The target was purine-nucleoside phosphorylase from a Hydrogenedentes bacterium.

Target sequence: MANITLCIITGSGINLKGALDLYFSEEPFSNLFPTFKCDVKGHEYKVIKGLIGNIPTILCSGRIHAYEGFKWEDFRKFLETFKELDVTHILSLNAVGSLNYKLRVPSFSLVEEITPIHYIKFPLNNNLKPNWQIVTNLPKVKYIWVTGPSYETKSELRLFRQLGGDVIGMSGAPELYWAIQLGYKIAMFSCITNYCFNDFPLTHDEVVRNASEATREFTPHLREIIINLSQI

Starting minibinder sequence: MDNEFFYALIGIILRSSGKGLSDEELYEQLSKQIKKLPDVKDLSYEDFKKFFEKEYDIEISDEDLKDYFERAKKIYKEVKQ

The two are predicted to dock like this:
Amino acid sequence: MANITLCIITGSGINLKGALDLYFSEEPFSNLFPTFKCDVKGHEYKVIKGLIGNIPTILCSGRIHAYEGFKWEDFRKFLETFKELDVTHILSLNAVGSLNYKLRVPSFSLVEEITPIHYIKFPLNNNLKPNWQIVTNLPKVKYIWVTGPSYETKSELRLFRQLGGDVIGMSGAPELYWAIQLGYKIAMFSCITNYCFNDFPLTHDEVVRNASEATREFTPHLREIIINLSQI
Amino acid sequence: MDNEFFYALIGIILRSSGKGLSDEELYEQLSKQIKKLPDVKDLSYEDFKKFFEKEYDIEISDEDLKDYFERAKKIYKEVKQ
């Protein structure tokens, strides 16, 4: 009855190739997205097909961001492409900074709700919630979405915390919006790589190392979630 | 001072969109966030300008900066009334 094909979208430092039970193929991201000009440092820009358990799985290592100059309809195109691959379920994984010192670094958290804080002309005016309910003992977080690329001021970070945000990132909201509009089941996990209020920001290499460490710890849990999808 | 949160909202708007939002768009973006803020008191352009120049390096005339502040202040009063 339920034919499930899963796409997992990842960015810098989150490598899930080792989560596959079977590997089928790998191709450049640009084969699926020839009109997207993407060069975000740390993104591998590869699409890997295989199985996790009995679930056909596409690992999309790469995405687009508003700060790269992509328009609202580019995000629709990005998500629509997975329909051509019969994708039904999306896991959006992303790296975030924490506004909440009680959240462990590095670690994964389940995104409960996204608050878009942007003033570009995207129709992202309301908070967004994933429509795929995942049962987990991981912390649940409120995600503040900003466009980037500039890092926020300390005053802005204090504002976001006042607004109830736990984490801040630059990738989640357009994916969540379009996935829901296009009829996918979508959930989002955020990898907390740093505290936003630290006096000494992490280097890119440290962020990648933190994401990799968290991913190794998270991978068995993620595999369990995915394998259980085959049980209707 | 709790005014900082409101001033930061204006700063984010200007950093993100510059002068590009209509009054309707500005209301739509600000109204939900304003409801979540502590009450402000004694909002003044001079205090906002000092905050803005300290926190941001954005090329904008004093005339335009003041216009944006007054538009946002009007929205704040409408939402909190």

All structures and binding outcomes described here were computational predictions, not experimental measurements.

## Trial 1

The binder received tyrosine in place of Phe5, leucine in place of Ala8 and methionine in place of Leu21. Phe5 had rested on target Arg158, Leu159 and Gln162, Ala8 on Leu159, and Leu21 on Tyr119. The variant was expected to be a weaker binder and was discarded. Leu8 reached more of the target, but Tyr5 and binder Glu4 both lost Arg158, and Met21 only grazed Tyr119. The added bulk may have displaced the first helix.

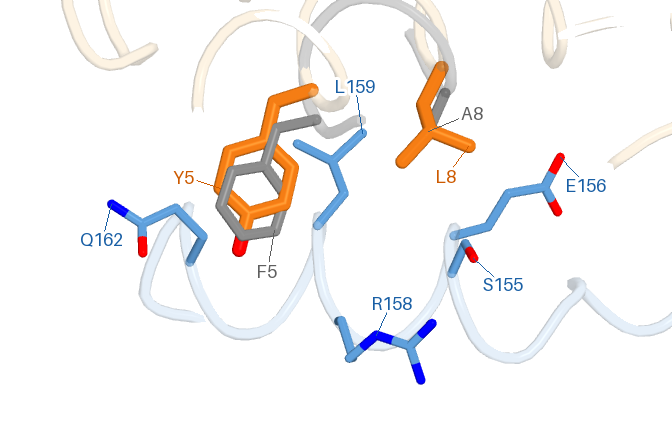
Tyrosine in place of Phe5 and leucine in place of Ala8 near target Arg158 and Leu159, with old side chains gray, new ones orange and target residues blue. In every panel, a dashed line is a polar contact in that particular model; only those that persist from model to model count as bonds in the text.

## Trial 2

Serine was put in place of Ile12, which lay against target Ile117, Tyr119, Glu156 and Phe160, and aspartate in place of the noncontacting Glu70. The modelled interface improved, and this became the working design. Ser12 hydrogen-bonded to target His118 and still touched Glu156, while Asp70 stayed clear. A small polar residue plausibly suited these polar neighbours.

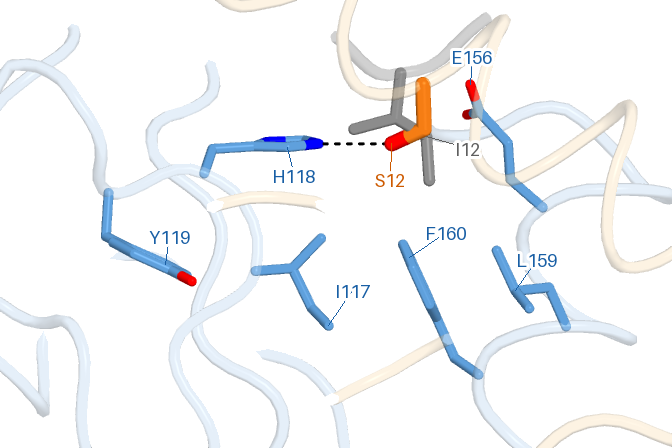
Serine in place of Ile12, with target His118, Tyr119 and Glu156.

## Trial 3

Tyrosine went in place of Ser17, and threonine in place of both Glu25 and Gln29. All three had contacted target Ile120, Ser17 only faintly, and Gln29 also met Tyr119. Weaker binding was predicted, so the working design stood. Tyr17 hydrogen-bonded to the backbone of target His118 and Tyr119, and both threonines retained Ile120. These contacts did not explain the decline.

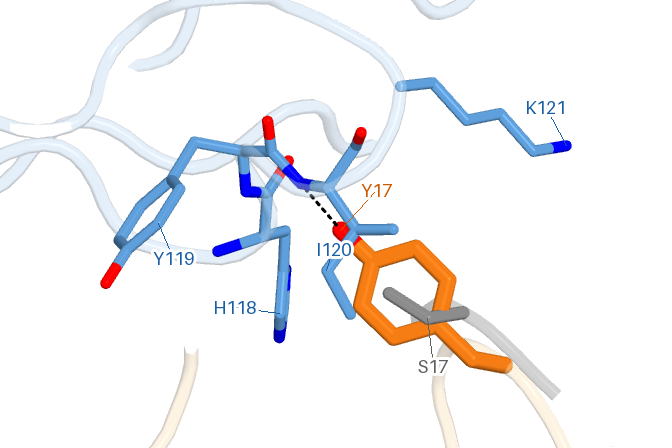
Tyrosine in place of Ser17, with target His118, Tyr119 and Ile120.

## Trial 4

This trial tested histidine in place of Arg15 and asparagine in place of Glu55. Arg15 had formed a salt bridge with target Glu156 and a hydrogen bond to Ser150, and Glu55 a hydrogen bond to Ser155. The modelled interface deteriorated sharply, and neither replacement was kept. His15 offered Glu156 only a hydrogen bond, and Asn55 scarcely reached the target, suggesting that charge and length mattered.

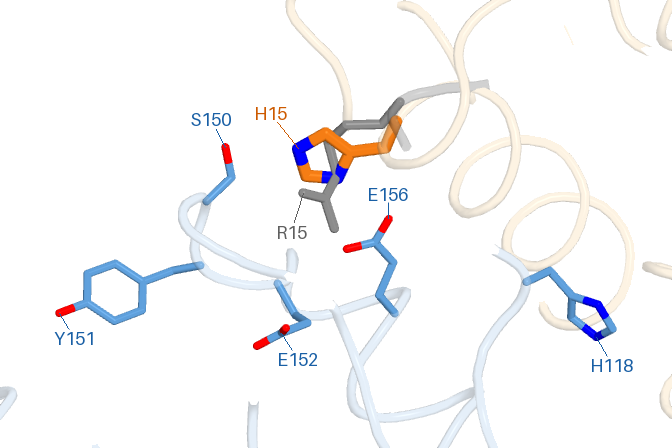
Histidine in place of Arg15, with target Ser150 and Glu156.

## Trial 5

The replacements were aspartate in place of Ser22, phenylalanine in place of Gln29 and tyrosine in place of Gln33. Ser22 had no stable contact, Gln29 touched target Tyr119 and Ile120, and Gln33 touched Leu163. Expected to be a stronger binder, the variant became the working design. Asp22 and Phe29 contributed little direct contact, but Tyr33 spanned target Thr115, Ile117 and Leu163, and binder Leu37 gained Leu159 and Leu163. Better coverage of this largely hydrophobic patch probably helped.

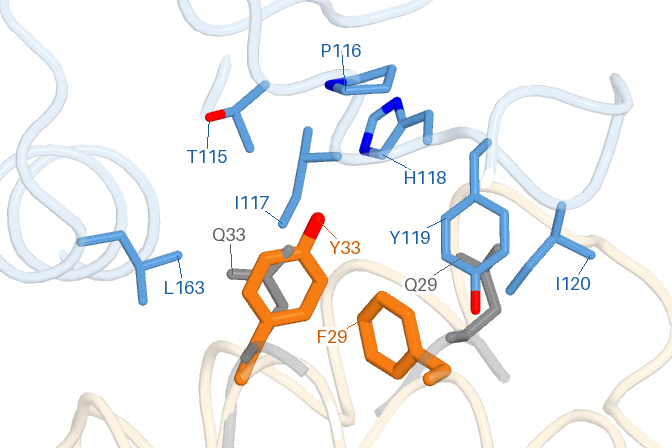
Tyrosine in place of Gln33 and phenylalanine in place of Gln29, with target Thr115, Ile117, Tyr119 and Leu163.

## Trial 6

Lysine was introduced in place of both Phe5, which covered target Arg158, Leu159 and Gln162, and Leu21, which brushed Ile120. The variant was expected to be a much weaker binder and was dropped. Lys5 kept the same neighbours, Lys21 had none, and binder Leu37 lost both target leucines. A positive charge beside Arg158 and the nonpolar Leu159 was probably unfavourable.

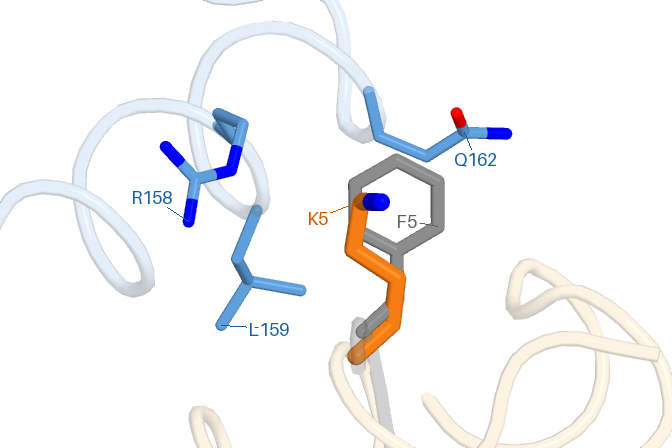
Lysine in place of Phe5, with target Arg158, Leu159 and Gln162.

## Trial 7

Histidine went in place of Glu28, which skimmed target Tyr119 and Asn125, and glutamine in place of Leu37, which sat against Leu159, Gln162 and Leu163. A large deterioration of the modelled interface ruled the pair out. His28 made no lasting contact, and Gln37 hydrogen-bonded to target Gln162 but left both leucines. That bond apparently could not offset the lost hydrophobic contact.

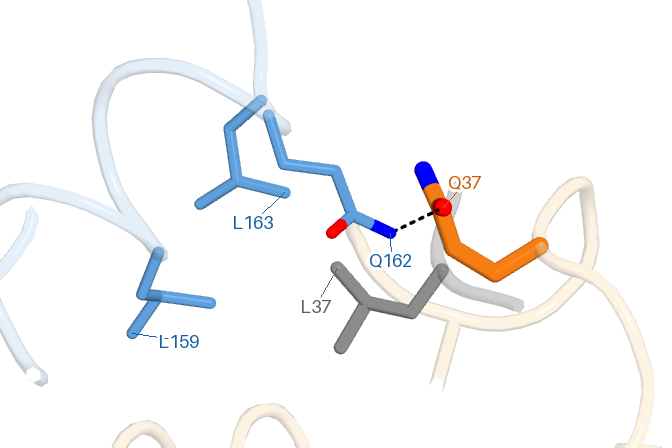
Glutamine in place of Leu37, with target Leu159, Gln162 and Leu163.

## Trial 8

The binder received leucine in place of both Phe5 and Ile13, and glycine in place of the noncontacting Ile34. Phe5 had covered target Arg158, Leu159 and Gln162, while Ile13 grazed Ile117 and Ile120. Predicted binding was essentially unchanged, and the working design was retained. Leu5 preserved its neighbours and Leu13 settled against target Ile120, but binder Leu37 lost both target leucines. Glycine, which destabilizes helices, may have cancelled a gain.

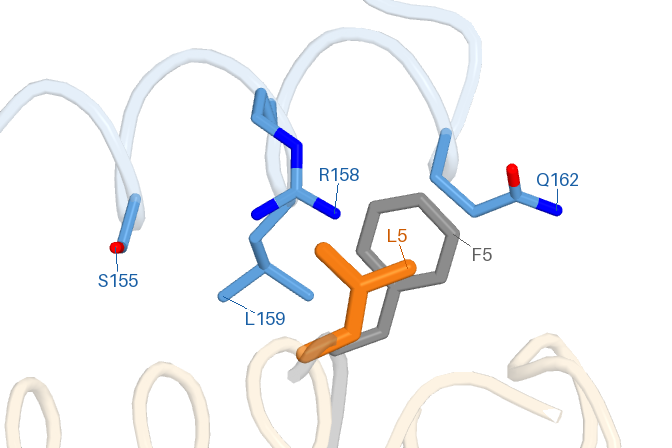
Leucine in place of Phe5, with target Arg158, Leu159 and Gln162.

## Trial 9

This variant carried threonine in place of Phe5, valine in place of Arg15 and leucine in place of Phe29. Phe5 had rested on the target helix bearing Leu159, Arg15 paired with Glu156, and Phe29 brushed Ile117 and Tyr119. It was expected to be a far weaker binder and was set aside. Thr5 hydrogen-bonded to target Gln162 but lost Arg158, Leu29 met Tyr119, and Val15 contacted nothing consistently. The missing salt bridge was a likely cost.

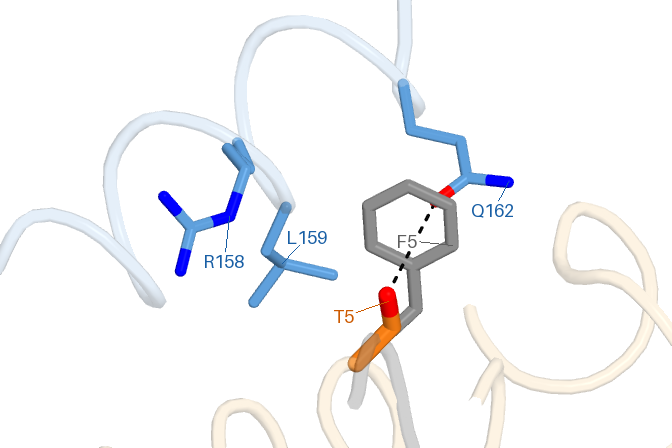
Threonine in place of Phe5, with target Arg158, Leu159 and Gln162.

## Trial 10

Serine went in place of Arg15, leucine in place of Phe29 and glutamine in place of Lys32. Arg15 had paired with target Glu156, Phe29 skimmed Ile117 and Tyr119, and Lys32 hydrogen-bonded to the Asn125 backbone. The modelled interface deteriorated greatly, leaving the working design unchanged. Leu29 lay against Tyr119, but Ser15 and Gln32 hardly reached their partners, probably weakening two polar anchors.

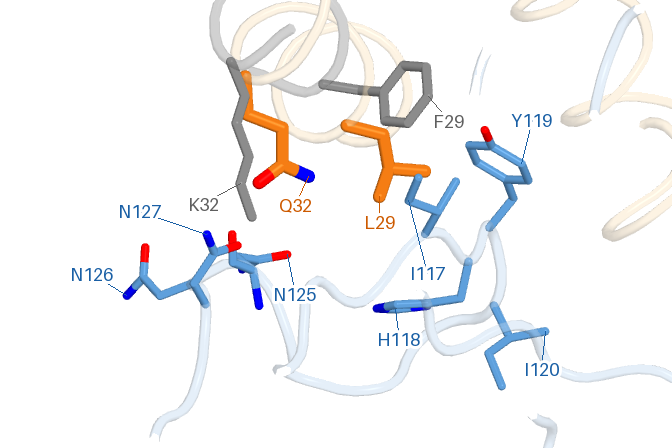
Leucine in place of Phe29 and glutamine in place of Lys32, with target Tyr119 and Asn125.

## Trial 11

The replacements were asparagine in place of Leu9, tyrosine in place of Leu37 and glutamate in place of Tyr56. Both leucines had contacted target Leu159, and Tyr56 touched Thr153 and hydrogen-bonded to Glu156. Much weaker binding was predicted, and all three were rejected. The binder could not be placed reliably, so its new contacts were unknown. Disrupted hydrophobic packing and repulsion from Glu156 were possible causes.

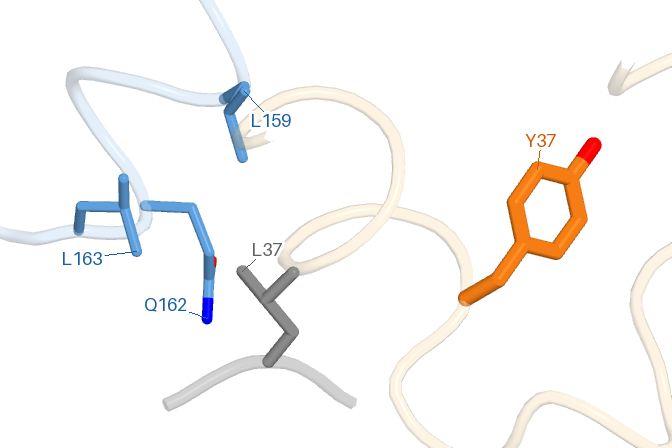
Tyrosine in place of Leu37 near target Leu159, Gln162 and Leu163, with the variant superimposed on the earlier design's pose.

## Trial 12

Glutamine was restored in place of Tyr33, which spanned target Thr115, Ile117 and Leu163, and aspartate went in place of Glu55, which hydrogen-bonded to Thr153 and Ser155. The modelled interface deteriorated, and the variant was discarded. Gln33 only grazed Leu163, and Asp55 kept Ser155 alone. Both smaller side chains seemed to lack reach.

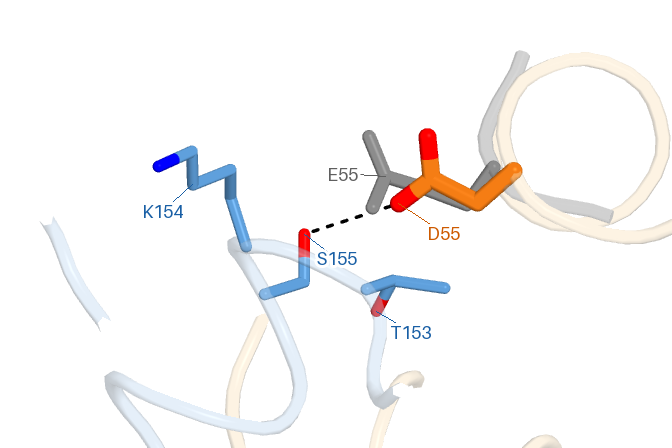
Aspartate in place of Glu55, with target Thr153 and Ser155.

## Trial 13

This trial combined leucine in place of Phe29, isoleucine in place of Leu37 and tyrosine in place of Glu55. Phe29 had brushed target Ile117 and Tyr119, Leu37 covered Leu159, Gln162 and Leu163, and Glu55 bonded to Thr153 and Ser155. The result was expected to be a much weaker binder and went no further. Leu29 met Tyr119, and Tyr55 traded its hydrogen bonds for one to Arg158. Ile37 scarcely touched the target leucines and binder Leu9 lost Leu159, suggesting that side-chain shape mattered here.

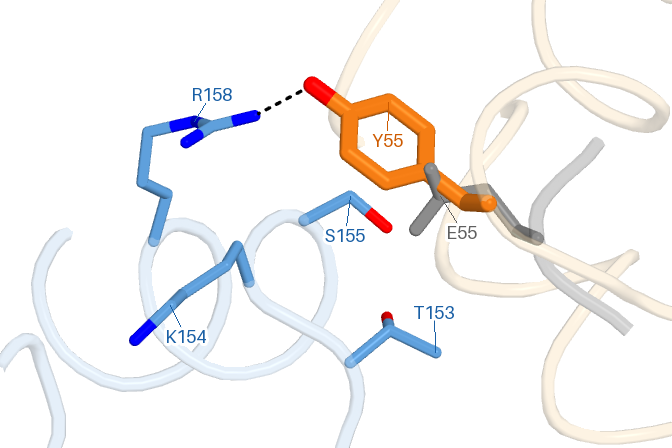
Tyrosine in place of Glu55, with target Thr153, Ser155 and Arg158.

## Trial 14

Leucine went in place of both Phe5 and Ile13, and tyrosine in place of Phe29. Phe5 had covered target Arg158, Leu159 and Gln162, while the other two made faint contacts around Ile117. The modelled interface improved, and all three entered the working design. The leucines behaved as in trial 8. Tyr29 lay against target Tyr119 and Ile120, and hydrogen-bonded to the Ile117 backbone and, through its own backbone, to Tyr119. Its hydroxyl plausibly helped, although trial 8 also differed at binder position 34.

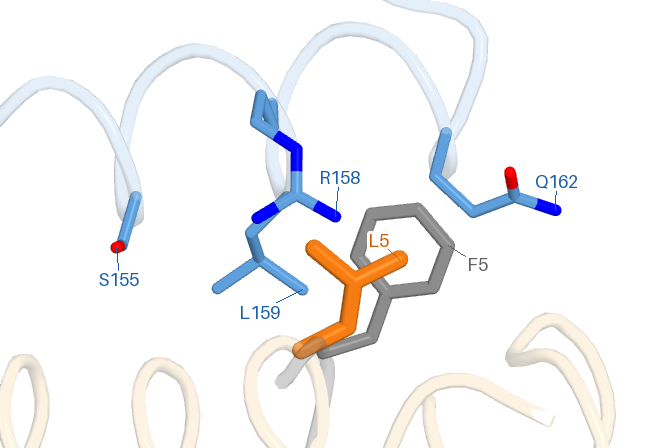
Leucine in place of Phe5, with target Ser155, Arg158, Leu159 and Gln162.

## Trial 15

The binder received arginine in place of Leu5, serine in place of Arg15 and isoleucine in place of Tyr33. Leu5 had touched target Arg158, Leu159 and Gln162, Arg15 paired with Glu156, and Tyr33 spanned Thr115, Ile117 and Leu163. Predicted binding fell steeply, so the working design stood. Arg5 brought like charge close to Arg158, Ser15 lost Glu156, and Ile33 retained only Leu163. Each could have contributed.

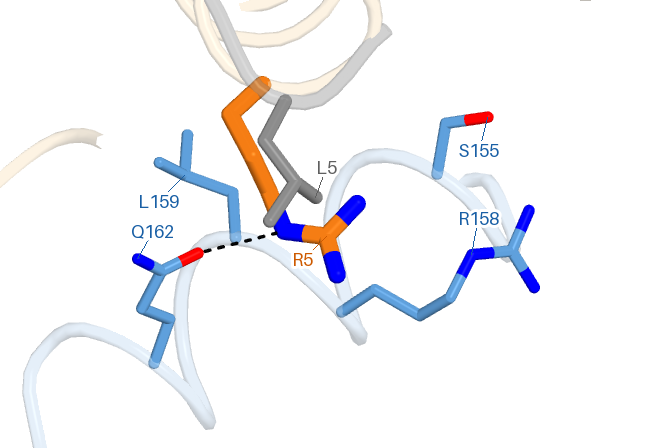
Arginine in place of Leu5, with target Arg158 and Leu159.

## Trial 16

Aspartate went in place of Leu5, which rested on target Arg158, Leu159 and Gln162, and phenylalanine in place of Tyr29, which hydrogen-bonded to Ile117 and Tyr119. The modelled interface deteriorated markedly, and neither was kept. Asp5 formed no salt bridge with Arg158 and only skimmed Leu159 and Gln162, while Phe29 merely grazed His118. Lost packing and lost hydrogen bonds probably both counted.

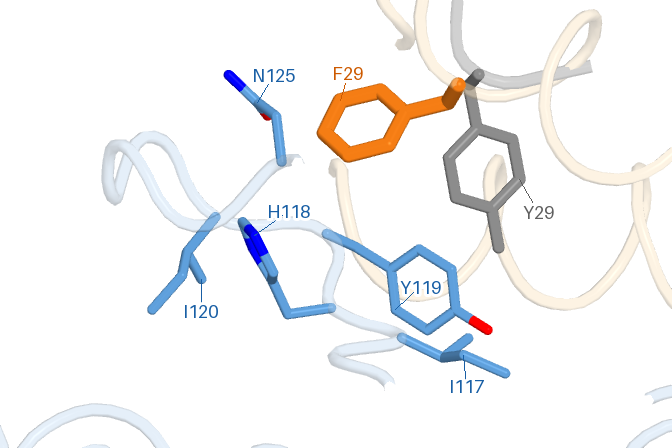
Phenylalanine in place of Tyr29, with target Ile117, His118 and Tyr119.

## Final design

The best design came from trial 14 and carried Leu5, Ser12, Leu13, Asp22, Tyr29, Tyr33 and Asp70. Its interface was confidently modelled, and it was expected to be a much stronger binder than the start.

Final sequence: MDNELFYALIGSLLRSSGKGLDDEELYEYLSKYIKKLPDVKDLSYEDFKKFFEKEYDIEISDEDLKDYFDRAKKIYKEVKQ

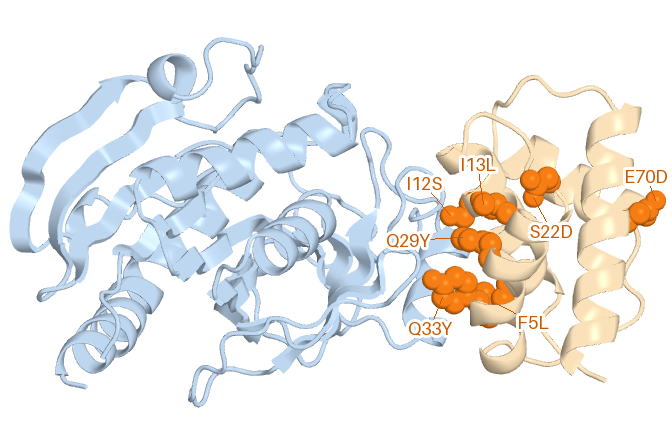
The final complex, with the target pale blue, the binder pale orange and side chains differing from the start as orange spheres.

Because replacements were always combined, individual preferences remained inferences. The predictions favoured nonpolar cover for target Leu159 and Leu163: leucine or phenylalanine at binder position 5, leucine at 9 and 37, and tyrosine at 33. Along the target loop from Ile117 to Ile120, they favoured a small hydrogen-bonding serine at binder position 12 and tyrosine at 29, with leucine accommodated at 13. The favoured polar anchors were binder Arg15 and Tyr56 for target Glu156, Glu55 for Thr153, and Lys32 for the Asn125 backbone. The predictions argued against charged or polar residues at binder position 5, shorter side chains at 15, 33 and 55, and trading Leu37's hydrophobic contacts for a hydrogen bond.